User: What surface does this nanobody cover on its target, the lichenan-specific phosphotransferase enzyme IIA component?

Target: MEEIININEVAMEVILHAGDGRMKIDEALEKMAIFDFEYADKLLKEAKQEILQAHNAQTKVIQAQVSGEQFEYSLLFVHAQDTVMTITTELRMVQKMEPIFKALYQRSKGE

Starting nanobody: DVQLVESGGGLVQPGGSLRLSCAASGRDFSLPLMGWFRQAPGKEREFIGAITWSGGEIYYALSEKGRFTISRDNSKNTLYLQMNSLRPEDTAVYYCAAEVERLDRNFQYIYWGQGTLVTVSS

Predicted complex (target, then binder):
């Protein structure tokens, strides 16, 4: 079968994409710290794309299982799921906090 | 910061062997997961295998036929890839990647080495 899914390869793909996303989230926070919100927004958009790639890879396994394909249990895949969910939460939180930081910065300039 | 450095690549004849190393350096970190990848010219990056720090669990790609062995020396923070019975199709840049736990930030990050070239030809 040319489309045989290797669950450990998928797990590593998920971890790598999610990890790249985390690096971009950290960089975005560094740009916010120097009030470069435009560049921070660019980095957060890039982080979202990496996290979407991680979710897409994860979804391939779920869809194969629904179609009847069976996989051996993989602790590496469990770790991959933990990783992508944690980093997705980091992105969501930073995106929710950014308008607050912008508002505080604008008020400090008015003084 | 944490740095991964691969070494051990080079030119080797078909049927030969090479041992690649990936040394991690830095301060205040741990390495819960490390792995080997390769990228041949014009191809997508290919997973070879990964090893966990504490469990000693090793995960190989399904295409592995027992020619490659992954090990690590925790005392040296070094990952190894032993490659035997090398073939021309094994020609690629070999990359080490690690999930690094930064103890000063209490978060896990992914780091990549710069790669080491392996060329298998007569």
């Amino acid at each position: 079968m040319e489309e045989i899914i290797n669950i450990n390869e998928v797990a590593m793909e998920v971890i790598l994409h999610a990890g790249d996303g985390r690096m971009k989230i950290d960089e975005a926070l560094e740009k916010m710290a120097i009030f470069d919100f435009e560049y921070a927004d660019k980095l957060l958009k890039e982080a979202k794309q990496e996290i979407l790639q991680a979710h897409n890879a994860q979804t391939k396994v779920i869809q194969a299982q629904v179609s009847g394909e069976q996989f051996e249990y993989s602790l590496l895949f469990v770790h991959a799921q933990d990783t992508v969910m944690t980093i997705t939460t980091e992105l969501r939180m930073v995106q929710k906090m950014e308008p607050i930081f912008k508002a505080l910065y604008q008020r400090s300039k008015g003084e | 910061d944490v740095q991964l450095v691969e070494s051990g690549g080079g030119l080797v004849q078909p049927g030969g062997s090479l041992r690649l190393s990936c040394a991690a350096s830095g301060r205040d970190f741990s390495l819960p997961l490390m792995g080997w990848f390769r990228q041949a010219p014009g191809k997508e990056r290919e997973f070879i295998g990964a090893i966990t720090w504490s469990g000693g669990e090793i995960y190989y790609a399904l295409s592995e036929k027992g020619r490659f062995t992954i090990s690590r020396d925790n005392s040296k923070n070094t990952l190894y890839l032993q490659m035997n019975s090398l073939r021309p199709e094994d020609t690629a840049v070999y990359y080490c990647a690690a999930e690094v736990e930064r103890l000063d930030r209490n978060f896990q990050y992914i780091y990549w080495g710069q790669g080491t070239l392996v060329t298998v030809s007569s």

Expert: It covers a mostly helical face, where the target's hydrophobic M12, I15, L16 and L76 lie alongside polar N8, R22, D26 and H79. The nanobody meets this face with its three binding loops, CDR1 to CDR3, and with framework residues such as F37, F47 and W112. Numbering is sequential along each chain, with no antibody scheme. All structures and binding effects here are model predictions, so experiments might show something different.

User: Is binding lost with Y59G/I110L?

Expert: Yes, predicted binding declines. In the starting binder, Y59 of CDR2 rests against target N8 and L76, and I110 of CDR3 against target I15 and G19. Glycine removes the aromatic ring, while leucine moves a side-chain branch. The variant has no reliable modelled placement, so neither swap can be singled out. The starting design stays.

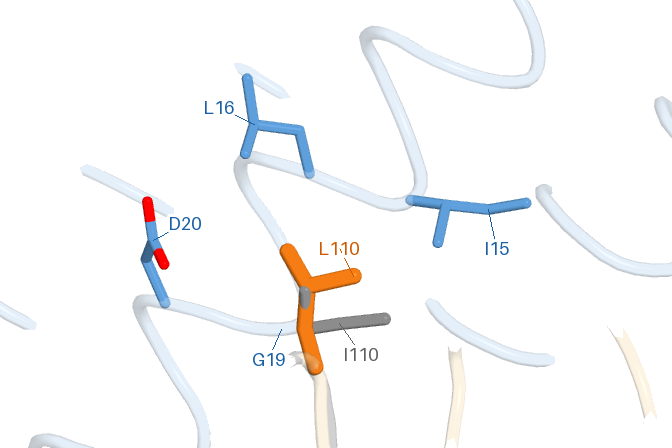
I110L is shown near target I15, L16, G19 and D20, with the old side chain gray, the new one orange and target residues blue. These views use one predicted model apiece and draw its polar contacts as dashes; the description keeps to bonds found in a majority of the models.

User: Would you expect Y59N/Q108D to help the binder engage the target?

Expert: No, it is expected to hinder engagement, and the start is kept. Asparagine offers less surface than tyrosine for covering target L76. Binder Q108, in CDR3, hydrogen-bonds to target R22 through its backbone, which aspartate could also do. Losing the ring is a plausible cause, but the new complex is too uncertain to tell.

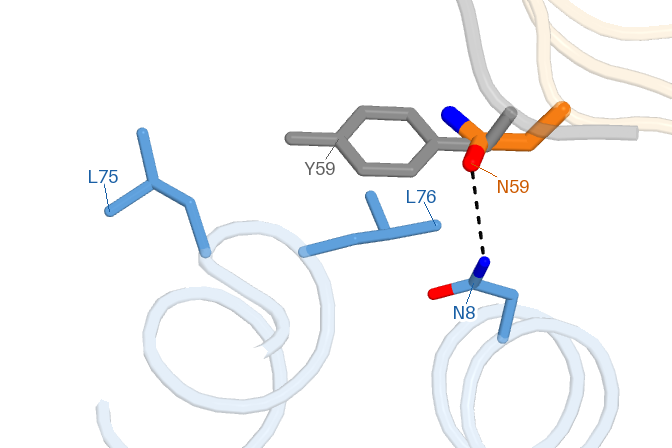
Y59N is shown with target N8, L75 and L76.

User: Does binding get worse or better with T52F/I110T?

Expert: Better, by the prediction. Binder T52 in CDR2 has no steady contact, whereas phenylalanine reaches target L75, L76 and H79. Threonine at binder position 110 only grazes target I15, L16 and G19. The ring covering hydrophobic surface seems the likelier source of the gain, though this pair cannot establish that. Both swaps carry forward.

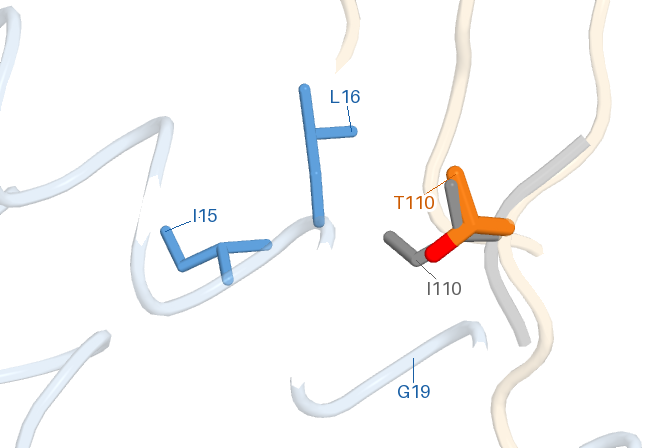
I110T is shown with target I15, L16 and G19.

User: Tell me what F107K does to affinity.

Expert: It raises predicted affinity and joins the best design so far. The CDR3 phenylalanine hardly reaches target D26, but lysine forms a salt bridge with it and lies against target R22. A positive side chain plausibly suits that acidic residue better than a nonpolar ring. Other contacts shift too: binder L33 gains target I15, while binder Y59 loses target L75.

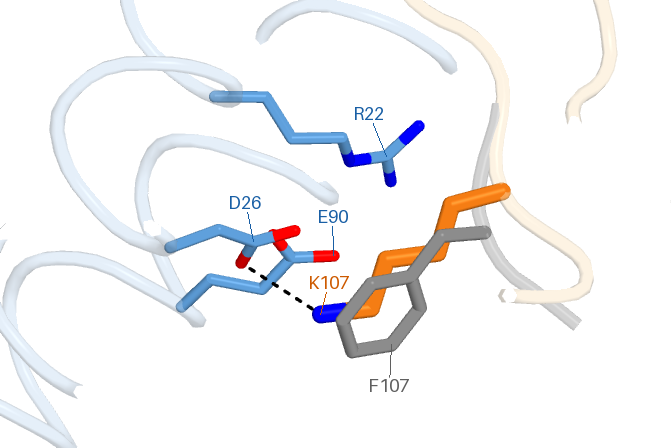
F107K is shown with target R22, D26 and E90.

User: Is L33I harmful or helpful to the complex?

Expert: Neither; it is modelled as roughly neutral. Both side chains at this CDR1 position touch target M12, I15 and L76, as befits their similar size and chemistry. Isoleucine adds target H79, while a salt bridge from binder R105 to target E30 disappears. Leucine stays.

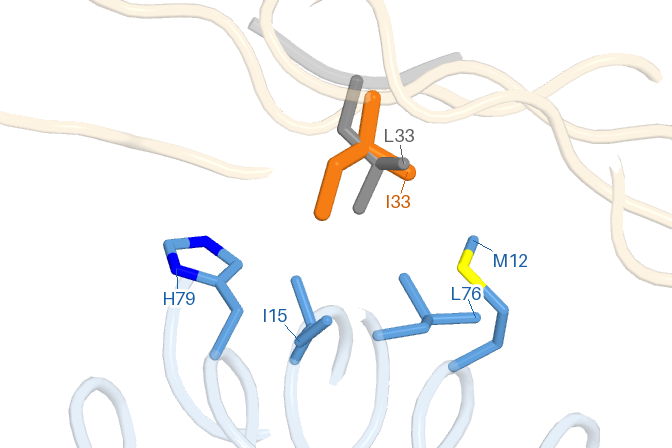
L33I is shown with target M12, I15, L76 and H79.

User: Is binding lost with E99S?

Expert: Yes, predicted binding falls sharply. Binder E99 in CDR3 lies against target I15 and H79 and hydrogen-bonds to the histidine. With serine, the binder has no dependable placement. Serine lacks both the reach and the negative charge of glutamate, and either could matter. E99 is retained.

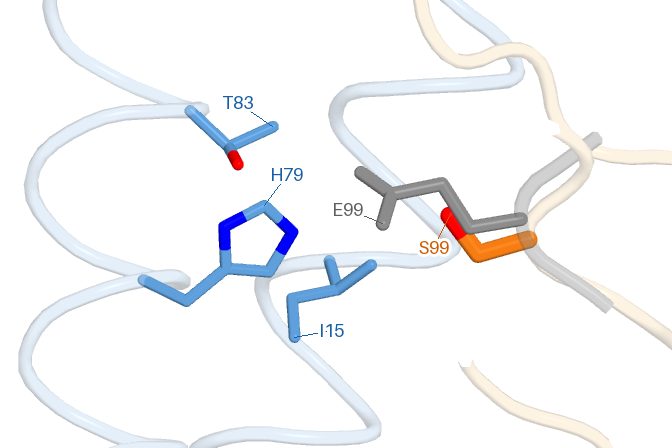
E99S is shown with target I15, H79 and T83.

User: Would you expect Y59I/Q108E to help engagement?

Expert: No, it is predicted to hinder it greatly. Binder I59 keeps target N8 but loses L76, and binder F47 and F52 lose target N8 and H79, respectively. Binder E108 retains the backbone bond to target R22 and adds a salt bridge. The lost packing apparently outweighs that attraction, and neither swap is kept.

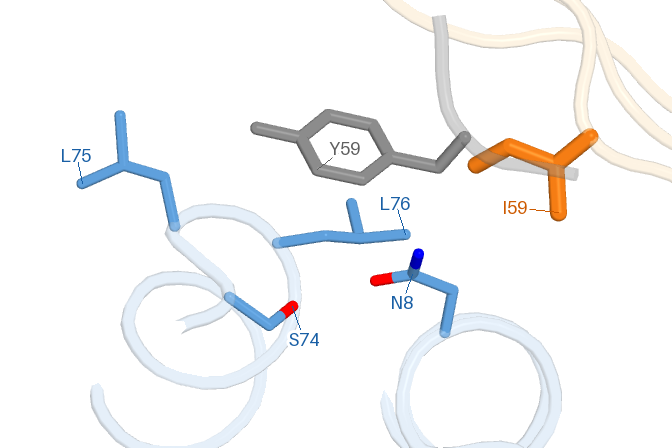
Y59I is shown with target N8, S74, L75 and L76.

User: Does T110N/Y111W make binding worse or better?

Expert: Most likely neither, as modelled. In the best design so far, T110 hydrogen-bonds to the backbone of target L16 and D20; asparagine keeps only the bond to L16. Neighbouring binder Y111 touches target M23, whereas tryptophan finds no steady partner. Binder L33 and A50 also lose contacts, but binder Y59 gains target L75 and binder A61 gains target E9, which may compensate. The pair is left behind.

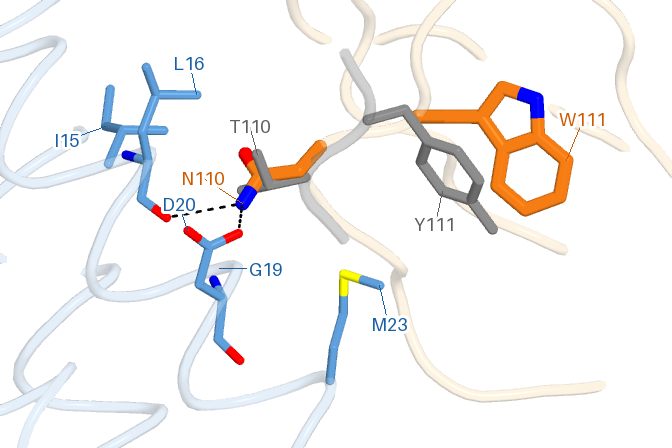
T110N/Y111W is shown with target I15, L16, G19, D20 and M23.

User: Tell me what Y59F/E99I does to affinity.

Expert: It lowers computed affinity a great deal and is dropped. Phenylalanine keeps the ring that meets target N8 and L76 but lacks the hydroxyl. Isoleucine cannot reproduce glutamate's hydrogen bond to target H79. No trustworthy arrangement emerges, so the blame cannot be divided, although E99S suggests that losing glutamate could be enough.

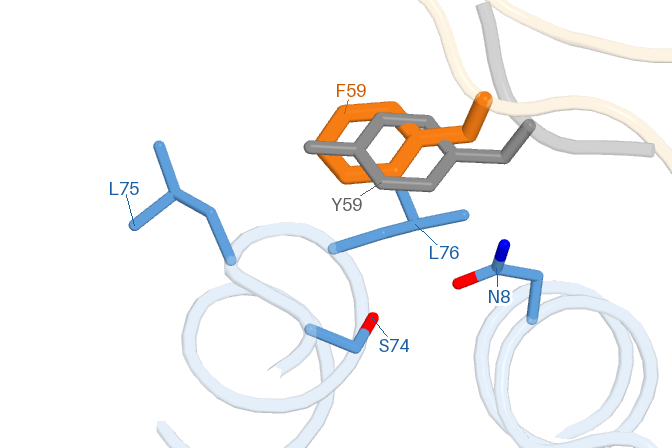
Y59F is shown with target N8, S74, L75 and L76.

User: Is E99N harmful or helpful?

Expert: Very harmful, in the prediction. Asparagine can form hydrogen bonds, but it is neutral and shorter than glutamate, so it may be a poor match for target I15 and H79. The modelled complex is too uncertain to show its contacts. Glutamate stays.

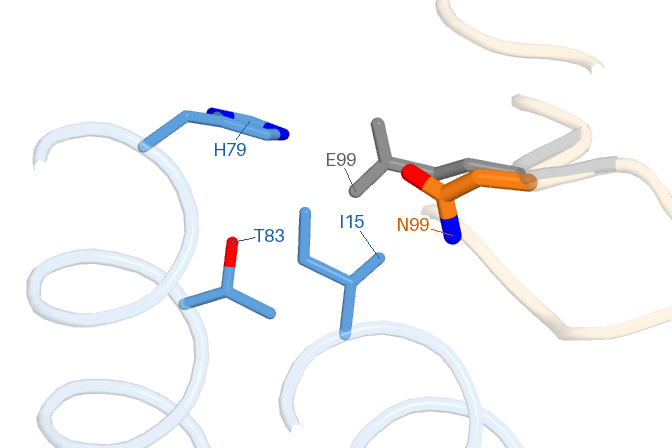
E99N is shown with target I15, H79 and T83.

User: Is binding lost with T110I?

Expert: No, predicted binding improves, and the return to isoleucine carries forward. It gives up threonine's bonds to the backbone of target L16 and D20 and only brushes target I15, L16 and G19, so local contacts do not explain the gain. Elsewhere, binder Y59 and A61 gain contacts while L33 and A50 lose some. The result also suggests that T52F drives the improvement in T52F/I110T.

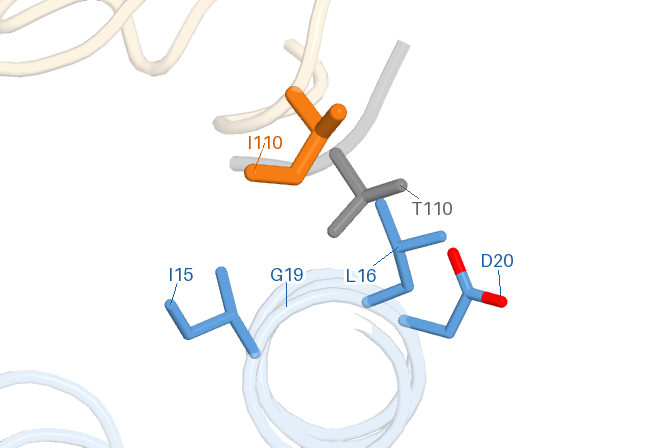
T110I is shown with target I15, L16, G19 and D20.

User: Would you expect E99H to help the binder engage?

Expert: No, it is expected to hinder engagement severely. Yet histidine keeps the contacts with target I15 and H79, including a hydrogen bond, and adds target T83. Those contacts do not account for the loss, which hints that glutamate's charge or exact geometry matters more than simply having a bond. E99 remains.

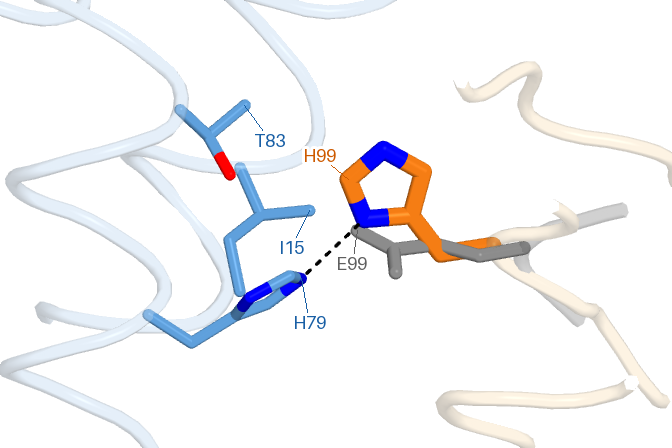
E99H is shown with target I15, H79 and T83.

User: Does binding get worse or better with A50L/Y109F?

Expert: Much worse, the prediction says, and both swaps are set aside. Binder A50 in CDR2 just reaches target M12, and leucine might crowd that spot. Binder Y109 in CDR3 hydrogen-bonds to target D26, and phenylalanine has no hydroxyl to offer the carboxylate. Without a reliable structure for the variant, either explanation remains possible.

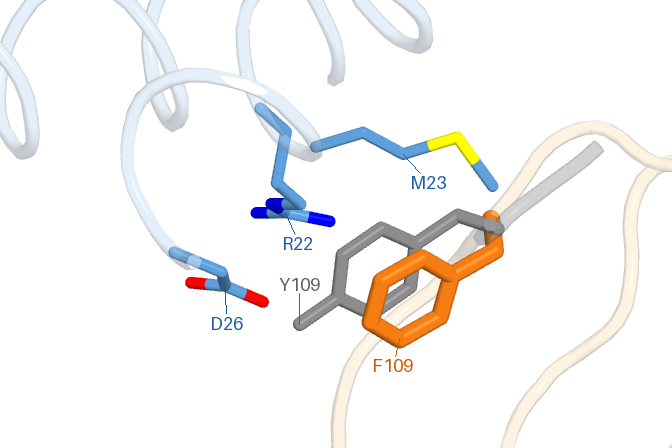
Y109F is shown with target R22, M23 and D26.

User: Tell me what Y59W does to affinity.

Expert: It lowers predicted affinity steeply. Binder Y59 now nestles against target N8, S74, L75 and L76 and hydrogen-bonds to the backbone of L75. Tryptophan loses that bond and the S74 contact, and binder Y60 loses its backbone bond to target N8. The site seems to suit tyrosine's particular shape and hydroxyl, so Y59 stays.

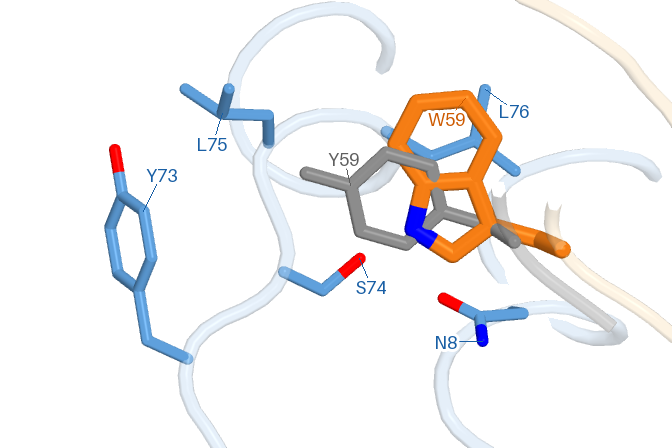
Y59W is shown with target N8, Y73, S74, L75 and L76.

User: Is G55S/K107S harmful or helpful to the complex?

Expert: Helpful, as computed, and both swaps enter the best design so far. Binder position 55 in CDR2 has no steady target contact before or after. Binder K107 has by now lost its hold on target D26, whereas serine hydrogen-bonds to it. Binder R105 also regains its salt bridge with target E30, and binder Y109 meets target M23. A small polar residue may let CDR3 settle better, but G55S could contribute indirectly.

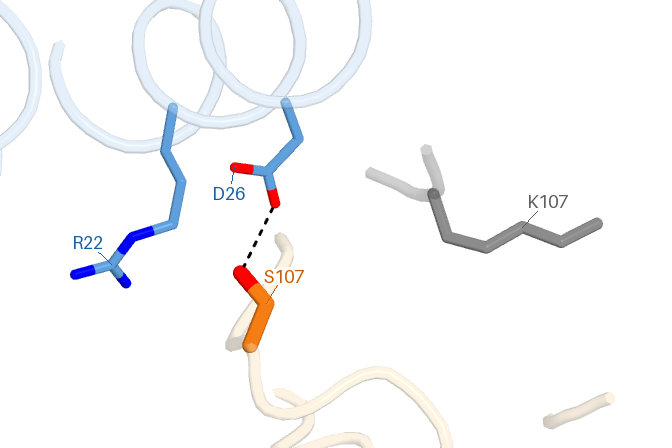
K107S is shown with target R22 and D26, with the old binder laid onto the new pose.

User: Is binding lost with F52S/Y109N?

Expert: Yes, modelled binding declines. Serine gives up the ring's contacts with target L75, L76 and H79. Asparagine only skims target R22, M23 and D26, without tyrosine's hydrogen bond, and the bridge from binder R105 to target E30 goes too. Both smaller residues probably fall short of their partners, though their shares of the loss are unknown. Both rings are kept.

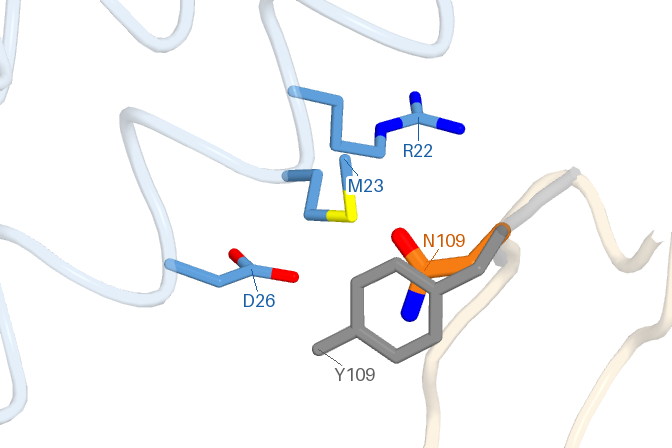
Y109N is shown with target R22, M23 and D26.

User: Would you expect E99H to help now that the binder carries S55 and S107?

Expert: No, predicted engagement is again far poorer. This time histidine makes only glancing contact with target I15, R22, H79 and T83. The hydrogen bond to H79 is gone, as is the backbone bond from binder Q108 to target R22. The preference for glutamate holds in both backgrounds, and it stays.

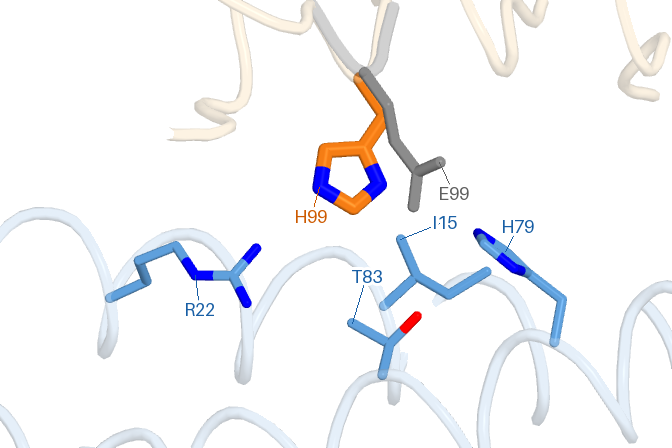
E99H is shown with target I15, R22, H79 and T83.

User: Does Q108V make binding worse or better?

Expert: Most likely neither, according to the prediction. Valine keeps the hydrogen bond to target R22, which comes from the binder's backbone and so presumably depends little on the side chain. Glutamine is retained.

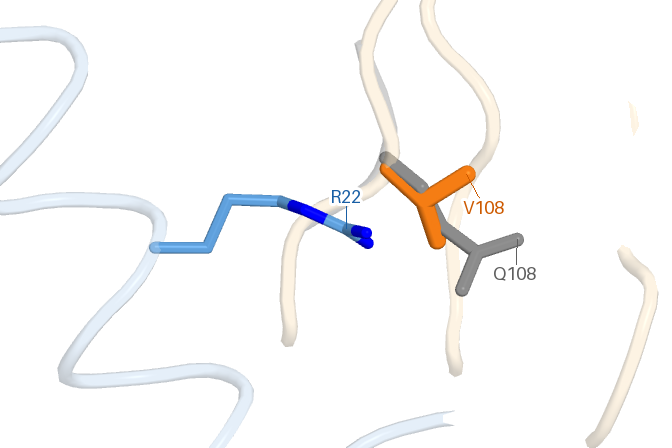
Q108V is shown with target R22.

User: Tell me what Q108E does to affinity.

Expert: It leaves predicted affinity about unchanged and is not adopted. The backbone bond to target R22 persists, with no salt bridge here despite the opposite charges. This points to Y59I as the damaging part of Y59I/Q108E, though the background differs.

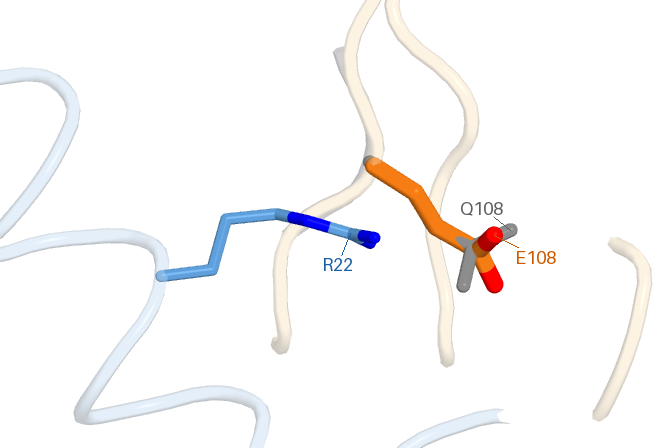
Q108E is shown with target R22.

User: Which design is best overall?

Expert: The one carrying T52F/G55S/F107S relative to the start. Its predicted binding is far better, and its interface is modelled with confidence.

Final nanobody: DVQLVESGGGLVQPGGSLRLSCAASGRDFSLPLMGWFRQAPGKEREFIGAIFWSSGEIYYALSEKGRFTISRDNSKNTLYLQMNSLRPEDTAVYYCAAEVERLDRNSQYIYWGQGTLVTVSS

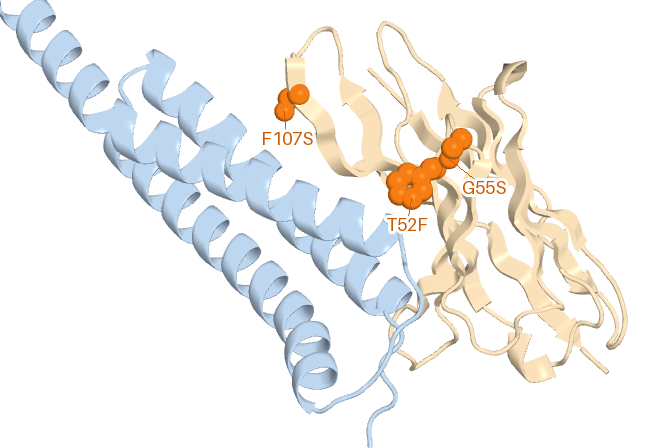
The whole final complex shows the target in pale blue and the binder in pale orange, with side chains that differ from the start as orange spheres.

User: What does this target want from a binder?

Expert: The predictions favor glutamate at binder position 99 against target H79, tyrosine at 59 along target N8 and S74 to L76, and phenylalanine at 52 over target L75, L76 and H79. Binder L33, F37, F47, I110 and W112 supply hydrophobic cover around target M12, L16, G19 and L76.

At the charged end of the site, they favor hydrogen-bonding side chains, binder S107 and Y109, facing target D26, with binder R105 paired to target E30. Binder position 108 works through its backbone and tolerates valine or glutamate.

They argue against replacing binder E99, even with another hydrogen-bonding residue, or enlarging Y59 to tryptophan. Shrinking binder residues 52, 59 or 109 and enlarging A50 also look unfavorable, although that evidence comes only from paired swaps.